Q: The target is the addiction module toxin RelE from an unclassified Helicobacter, possibly just one domain of it: MSLNPDLVAKFFEIIELMDRINSANLGMPYTKSLNNGLFEIRLKAKSGIARSVFCYFEKNSIVILHTFVKKSQKTPIKDINICIQRKKDLLNEK

The starting binder is a nanobody, numbered sequentially along its chain: QVQLVESGGGSVQAGGSLRLSCAASGSNSNPNLQGWYRQAPGKQRELVAAITRRSILVYADFVKGRFTISRDNAKNTVYLQMNSLKPEDTAVYYCKAKVSDGPDDEGEEVYWGQGTQVTVSS

The predicted pose of the binder on its target:
Amino acid sequence: MSLNPDLVAKFFEIIELMDRINSANLGMPYTKSLNNGLFEIRLKAKSGIARSVFCYFEKNSIVILHTFVKKSQKTPIKDINICIQRKKDLLNEK
Amino acid sequence: QVQLVESGGGSVQAGGSLRLSCAASGSNSNPNLQGWYRQAPGKQRELVAAITRRSILVYADFVKGRFTISRDNAKNTVYLQMNSLKPEDTAVYYCKAKVSDGPDDEGEEVYWGQGTQVTVSS
Repeated sequence: MSLNPDLVAKFFEIIELMDRINSANLGMPYTKSLNNGLFEIRLKAKSGIARSVFCYFEKNSIVILHTFVKKSQKTPIKDINICIQRKKDLLNEK
Repeated sequence: QVQLVESGGGSVQAGGSLRLSCAASGSNSNPNLQGWYRQAPGKQRELVAAITRRSILVYADFVKGRFTISRDNAKNTVYLQMNSLKPEDTAVYYCKAKVSDGPDDEGEEVYWGQGTQVTVSS
């Protein structure tokens, strides 16, 4: 993960909050539901903006699939495809 | 207050596997976050994998699919199963635990192990 340090700190602040309250459903502006069982964590700090995509796994586990810096002008289709593939890989090891 | 001891490092050929263990001892060990970091010569220490108290799992992009973090709460031990090792995985691997002493993150303490060497030859 090659995020700037302030974005990394923000990421772990959110992860630890989810853990403390035992819920990944924080809602906007912190999280947003995507399609197909994917959810995003919305990260904002002085150095920029990033997204971290996760899915639920097994009973109560959450797996962070992919984290990327958000560029202002492009849809992150490549990054969404990575998330979709990693979710498939995670679930197919049943 | 918390002591972390890593084990399981060593030398393997590319494609091999190793299992790292991080045993915690000391006062009430109820860490908010535990994980593995690595540092290769001349590089900064970087996250490999982390697990929260309620099992939110985080993997660095470079190790997903090959490494699995897990925890045995009865033994106060966190594991890193490393499969399909590559020469670029050669580094000292450090265990980390982050403990908060309240509902807020004030009084946060971070503990590191001494490190265990992993060497992957081609």

Where do they meet?

A: The nanobody, mainly through CDR2, covers a target helix bearing Phe12, Ile15, Glu16, Met18 and Asp19, and a strand bearing Ile62 and Ile64. Every structure and effect here is computed, with outcomes judged by how a model rates the predicted interface. Each mutant builds on the incumbent, the best design so far. Mutated residues are the binder's, and the partners named for them are the target's.

Q: Thr52 hydrogen-bonds to Asp19, Ile56 packs against Ile15, Met18, Asp19 and Ile62, and Leu57 pairs its backbone with Ile62 and Ile64. Are Thr52Gln, Ile56Lys and Leu57Met likely to strengthen binding?

A: No, they probably weaken it greatly. The model cannot place this mutant with confidence. Lysine may suit that largely hydrophobic patch poorly, but the mutations cannot be separated.

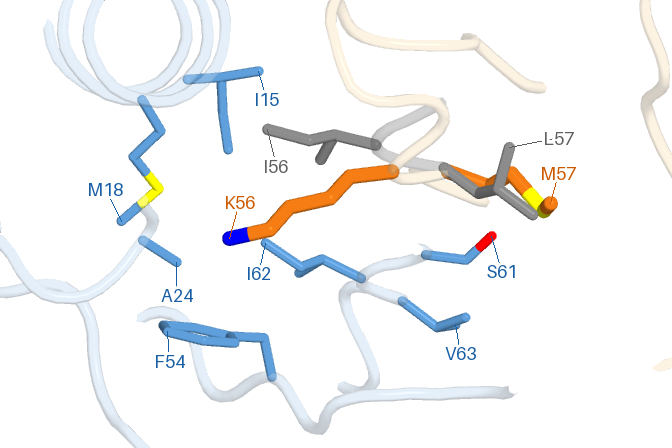
Ile56Lys and Leu57Met on the incumbent's pose near target Ile15, Met18 and Ile62, with old side chains gray, new ones orange and target residues blue. Throughout, dashed lines are the polar contacts of just the one model drawn; the discussion ignores those that don't recur across predictions.

Q: Arg54, like Thr52, hydrogen-bonds to Asp19, and it also rests on Asn22. Do Thr52Val and Arg54Leu reduce predicted binding?

A: Yes, sharply, and no reliable pose emerges. Both replacements are nonpolar, which may leave Asp19's carboxylate short of partners.

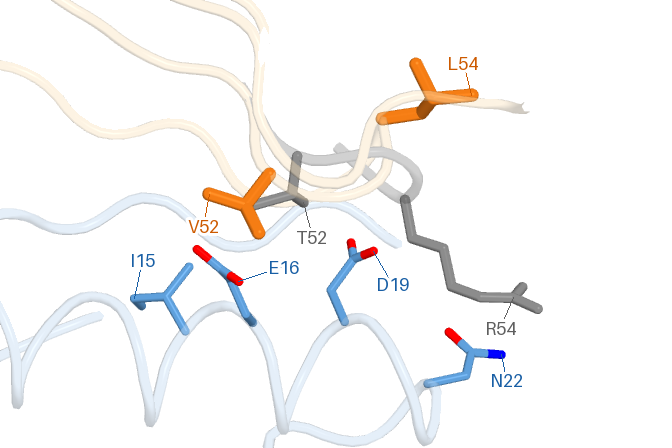
Thr52Val and Arg54Leu on the incumbent's pose near target Asp19 and Asn22.

Q: Arg54Leu and Ile56Val alter one residue bonded to Asp19 and another nestled against Ile15, Met18 and Ile62. What is the predicted consequence for engagement?

A: Probably much weaker engagement, again with an uncertain pose. Arg54Leu is shared with the previous mutant, making it a suspect, though the shorter valine could contribute.

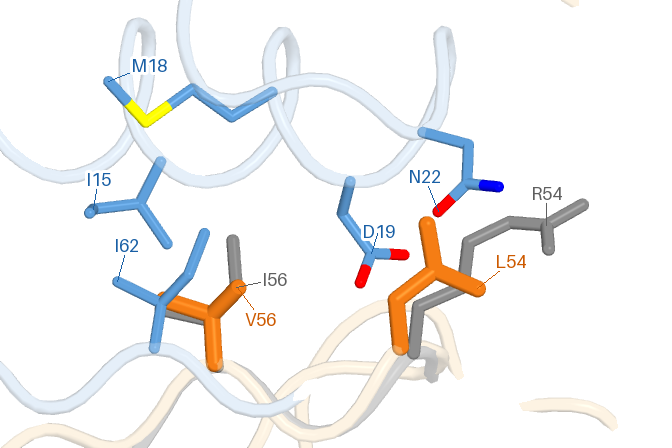
Arg54Leu and Ile56Val on the incumbent's pose near target Met18, Asp19 and Ile62.

Q: Leu33, in CDR1, lies against Phe12. In what direction, if any, would Leu33Glu move binding?

A: Downward, by prediction. Glutamate only grazes Phe12, and binder Leu47 loses that ring too. Binder Ser55 gains a backbone bond to Ile62, but a charge seems a poor substitute for hydrophobic cover.

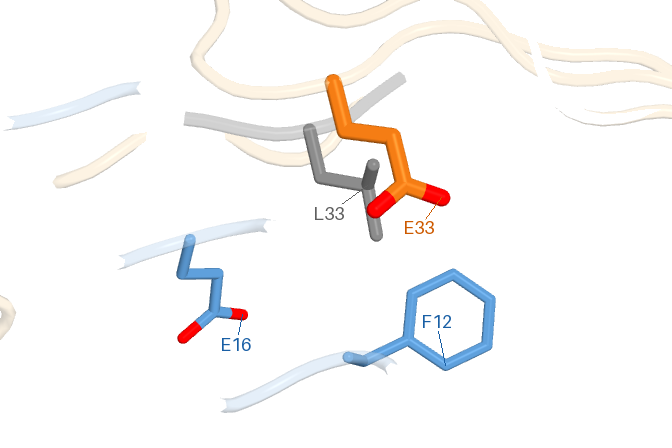
Leu33Glu beside target Phe12 and Glu16.

Q: Thr52 bonds to Asp19, and Ile56 reaches Ile15, Met18 and Ile62. Are Thr52Ser and Ile56Tyr likely to strengthen binding?

A: No, they probably weaken it. Serine keeps the Asp19 bond, while tyrosine trades Ile15 for Ser61. Binder Lys64 also loses contacts with Leu65 and Arg86, so the bulky ring may be unsettling the fit.

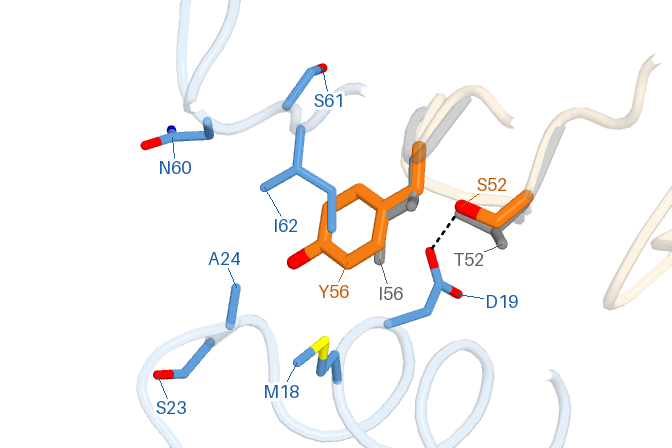
Thr52Ser and Ile56Tyr near target Met18, Asp19, Ser61 and Ile62.

Q: Arg53 brushes Asp19, Arg54 bonds to it, and Val58 sits on Phe11 and Ile64. Do Arg53Gln, Arg54Glu and Val58Leu reduce predicted binding?

A: Yes, severely, leaving no dependable pose. Removing two positive charges and adding a negative one near Asp19 is a plausible cause.

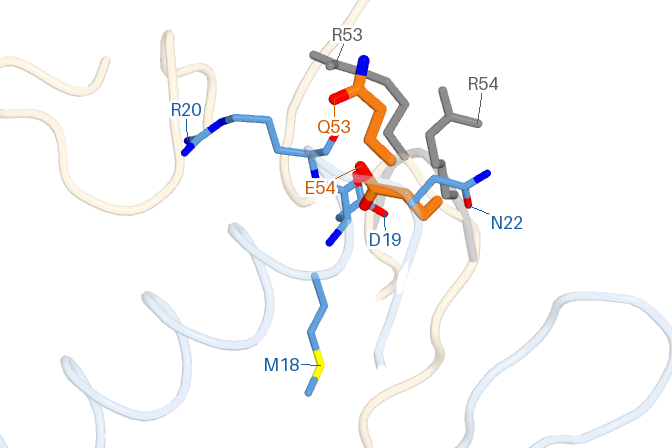
Arg53Gln and Arg54Glu on the incumbent's pose near target Asp19 and Asn22.

Q: Leu33 covers Phe12 and Thr52 holds Asp19. What would Leu33Gly with Thr52Asn do to engagement?

A: The prediction is far weaker engagement, with no trustworthy placement. Glycine has no side chain to offer Phe12, and asparagine may not reproduce the hydroxyl's geometry.

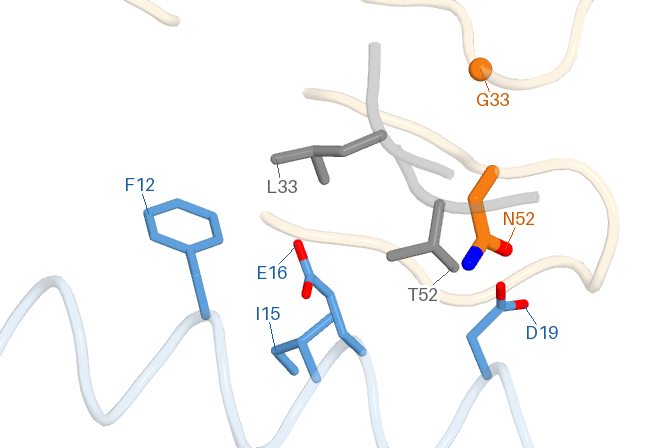
Leu33Gly and Thr52Asn on the incumbent's pose near target Phe12 and Asp19.

Q: Leu57 pairs with Ile62 and Ile64, Val58 touches Phe11 and Ile64, and Glu108 in CDR3 lies near the like-charged Glu16. Which way, if any, would Leu57Lys, Val58Ile and Glu108Pro move binding?

A: Upward, in the model, and this becomes the incumbent. The pose shifts: Lys57 pairs with Asn60 and Ile62, Ile58 packs against Ile15, Ile62 and Ile64, and binder Tyr59 gains Ser61. Pro108 has no lasting contact. The new strand register, fuller packing or relief of repulsion could each help.

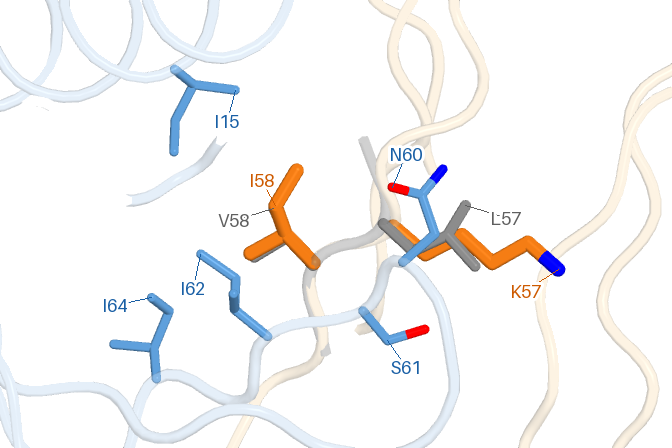
Leu57Lys and Val58Ile near target Ile15, Asn60, Ile62 and Ile64, with the old binder overlaid on the new pose.

Q: Tyr59 packs against Ser61 and Val63 and pairs its backbone with Ile62 and Ile64. Is Tyr59Lys likely to strengthen binding?

A: No, it probably weakens it. The backbone bonds survive and lysine forms a salt bridge with target Glu58, but the ring's packing is gone and apparently matters more.

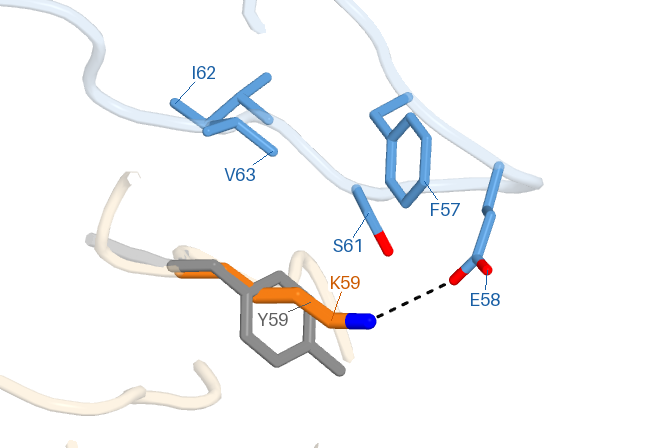
Tyr59Lys near target Glu58, Ser61 and Val63.

Q: Asn32 skims Glu16, while Arg54 touches Asp19 and Asn22 and bonds to Arg20's backbone. Do Asn32Leu and Arg54Asn reduce predicted binding?

A: No, they increase it, and both are kept. Leu32 remains marginal, while Asn54 bonds to Asp19, including its backbone. A compact polar residue may suit this spot, though neither mutation appears alone.

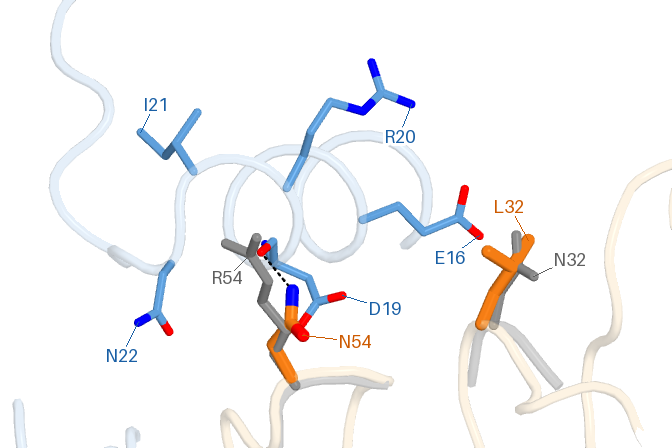
Asn32Leu and Arg54Asn near target Glu16, Asp19 and Arg20.

Q: Ser55 makes a backbone hydrogen bond to Asn60. What consequence is expected from Ser55Asp?

A: Probably stronger engagement, so it joins the incumbent. Aspartate makes only glancing contact with Asp19 and Asn60 here, so the contacts do not explain the gain.

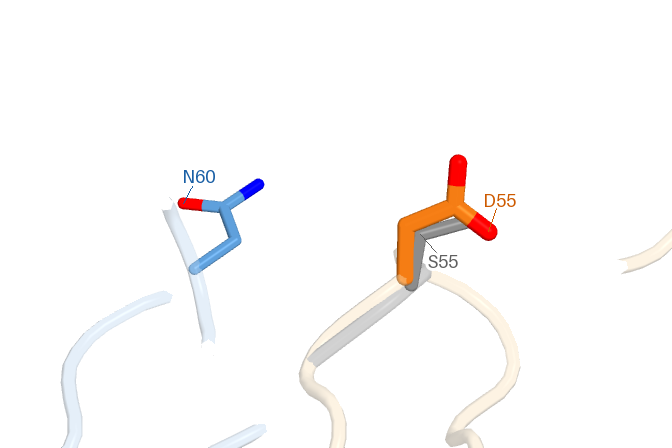
Ser55Asp beside target Asn60.

Q: Lys57 and Tyr59 both pair with the target strand and lean on Ser61. In what direction, if any, would Lys57Val and Tyr59His move binding?

A: Steeply downward, the model predicts. Backbone pairing persists and valine still touches Ser61, but histidine does not. That echoes Tyr59Lys, although valine may share responsibility.

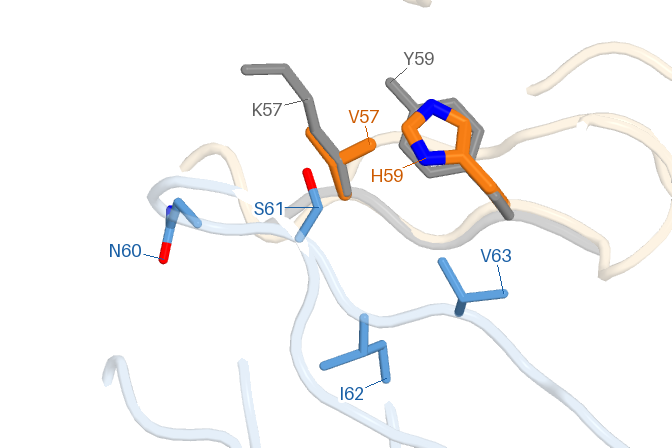
Lys57Val and Tyr59His near target Asn60, Ser61, Ile62 and Val63.

Q: Neither Asn28 nor Glu106 touches the target consistently. Are Asn28Ser and Glu106Asp likely to strengthen binding?

A: No, they are probably neutral. The replacements also stay clear of the target, and the incumbent stands.

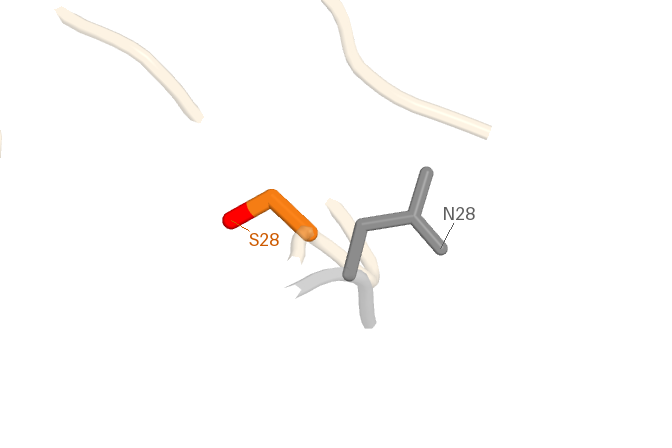
Asn28Ser, with no target residue close enough to draw.

Q: Ser100, in CDR3, has no stable target contact. Does Ser100Arg reduce predicted binding?

A: No, binding holds about level. Arginine finds no regular partner, and the mutation is not kept.

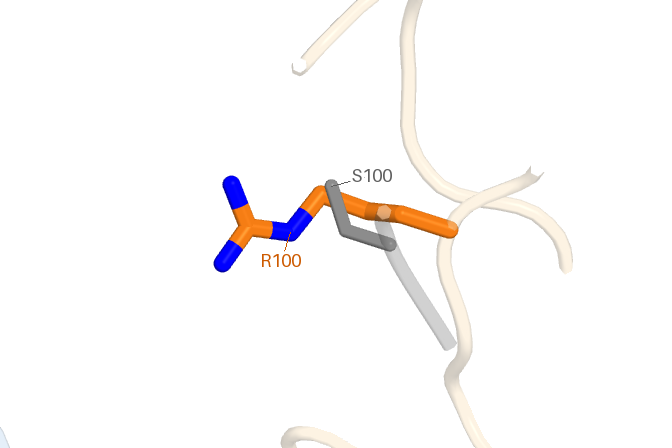
Ser100Arg, with no target residue within drawing range.

Q: Gln34 makes no persistent contact, and Ile56 now rests on Met18 and Asn22. What do Gln34Thr and Ile56Leu mean for engagement?

A: Stronger engagement is predicted, and both carry forward. Thr34 stays off the target, and Leu56 packs only against Met18. Leucine may fit there better, but no added contact accounts for the improvement.

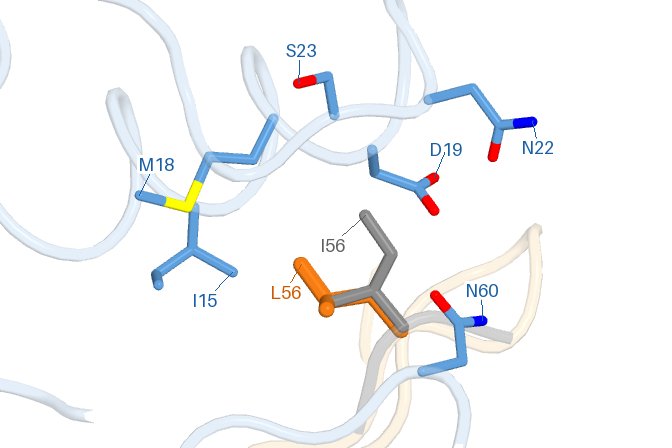
Ile56Leu near target Met18 and Asn22.

Q: Thr52 bonds to Asp19, Leu56 touches Met18, and Lys57 pairs with Asn60 and Ile62. Which way, if any, would Thr52Arg, Leu56Lys and Lys57Arg move binding?

A: Far downward, by prediction, with no convincing pose. Arginine may be too large at 52 despite complementing Asp19's charge, and lysine at 56 removes a hydrophobic partner for Met18.

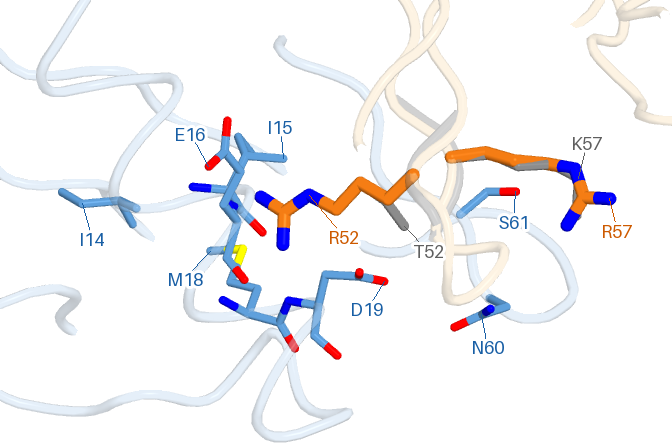
Thr52Arg and Lys57Arg on the incumbent's pose near target Asp19, Asn60 and Ser61.

Q: Arg53 grazes Asp19, Asn54 hydrogen-bonds to it, and Asp55 now shows a backbone bond to Asn60. Are Arg53Lys, Asn54Ile and Asp55Gln likely to strengthen binding?

A: No, they probably weaken it greatly. Lys53 stays peripheral, Ile54 touches Asp19 and Asn22 without hydrogen bonds, and Gln55 loses the Asn60 bond. Those missing bonds are a plausible reason.

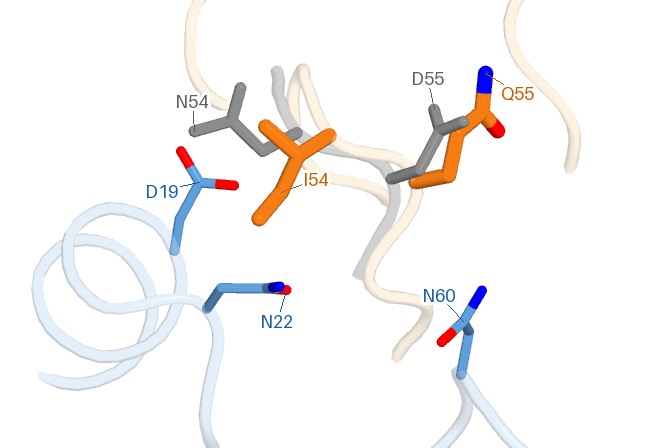
Asn54Ile and Asp55Gln near target Asp19, Asn22 and Asn60.

Q: Which design comes out best?

A: The one carrying Asn32Leu, Gln34Thr, Arg54Asn, Ser55Asp, Ile56Leu, Leu57Lys, Val58Ile and Glu108Pro. Its predicted binding is far better than the start's, with a confidently modelled interface: QVQLVESGGGSVQAGGSLRLSCAASGSNSNPLLTGWYRQAPGKQRELVAAITRNDLKIYADFVKGRFTISRDNAKNTVYLQMNSLKPEDTAVYYCKAKVSDGPDDEGPEVYWGQGTQVTVSS

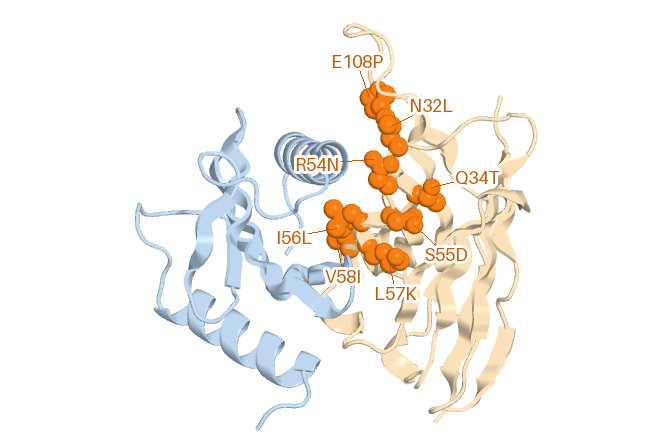
The final complex, target pale blue and binder pale orange, with side chains that differ from the start as orange spheres.

Q: What does this target want from a binder?

A: The predictions favor a CDR2 that pairs with the target strand through the backbones of binder positions 57 and 59, with lysine at 57 and tyrosine at 59 resting on Ser61. They favor small polar residues, Thr52 and Asn54, bonding to the target's Asp19, and aspartate at 55 for unclear reasons.

Aliphatic side chains serve the hydrophobic surface: binder Leu33 and Leu47 on Phe12, Leu56 on Met18, and Ile58 on Ile15, Ile62 and Ile64. Salt bridges from binder Asp61 to Arg86 and binder Lys98 to Glu16 are also present, though untested.

The predictions discourage charge at 33, replacing Tyr59 and, judging only from combined mutations, larger or nonpolar residues at 52, hydrophobic or acidic ones at 54, and lysine or tyrosine at 56.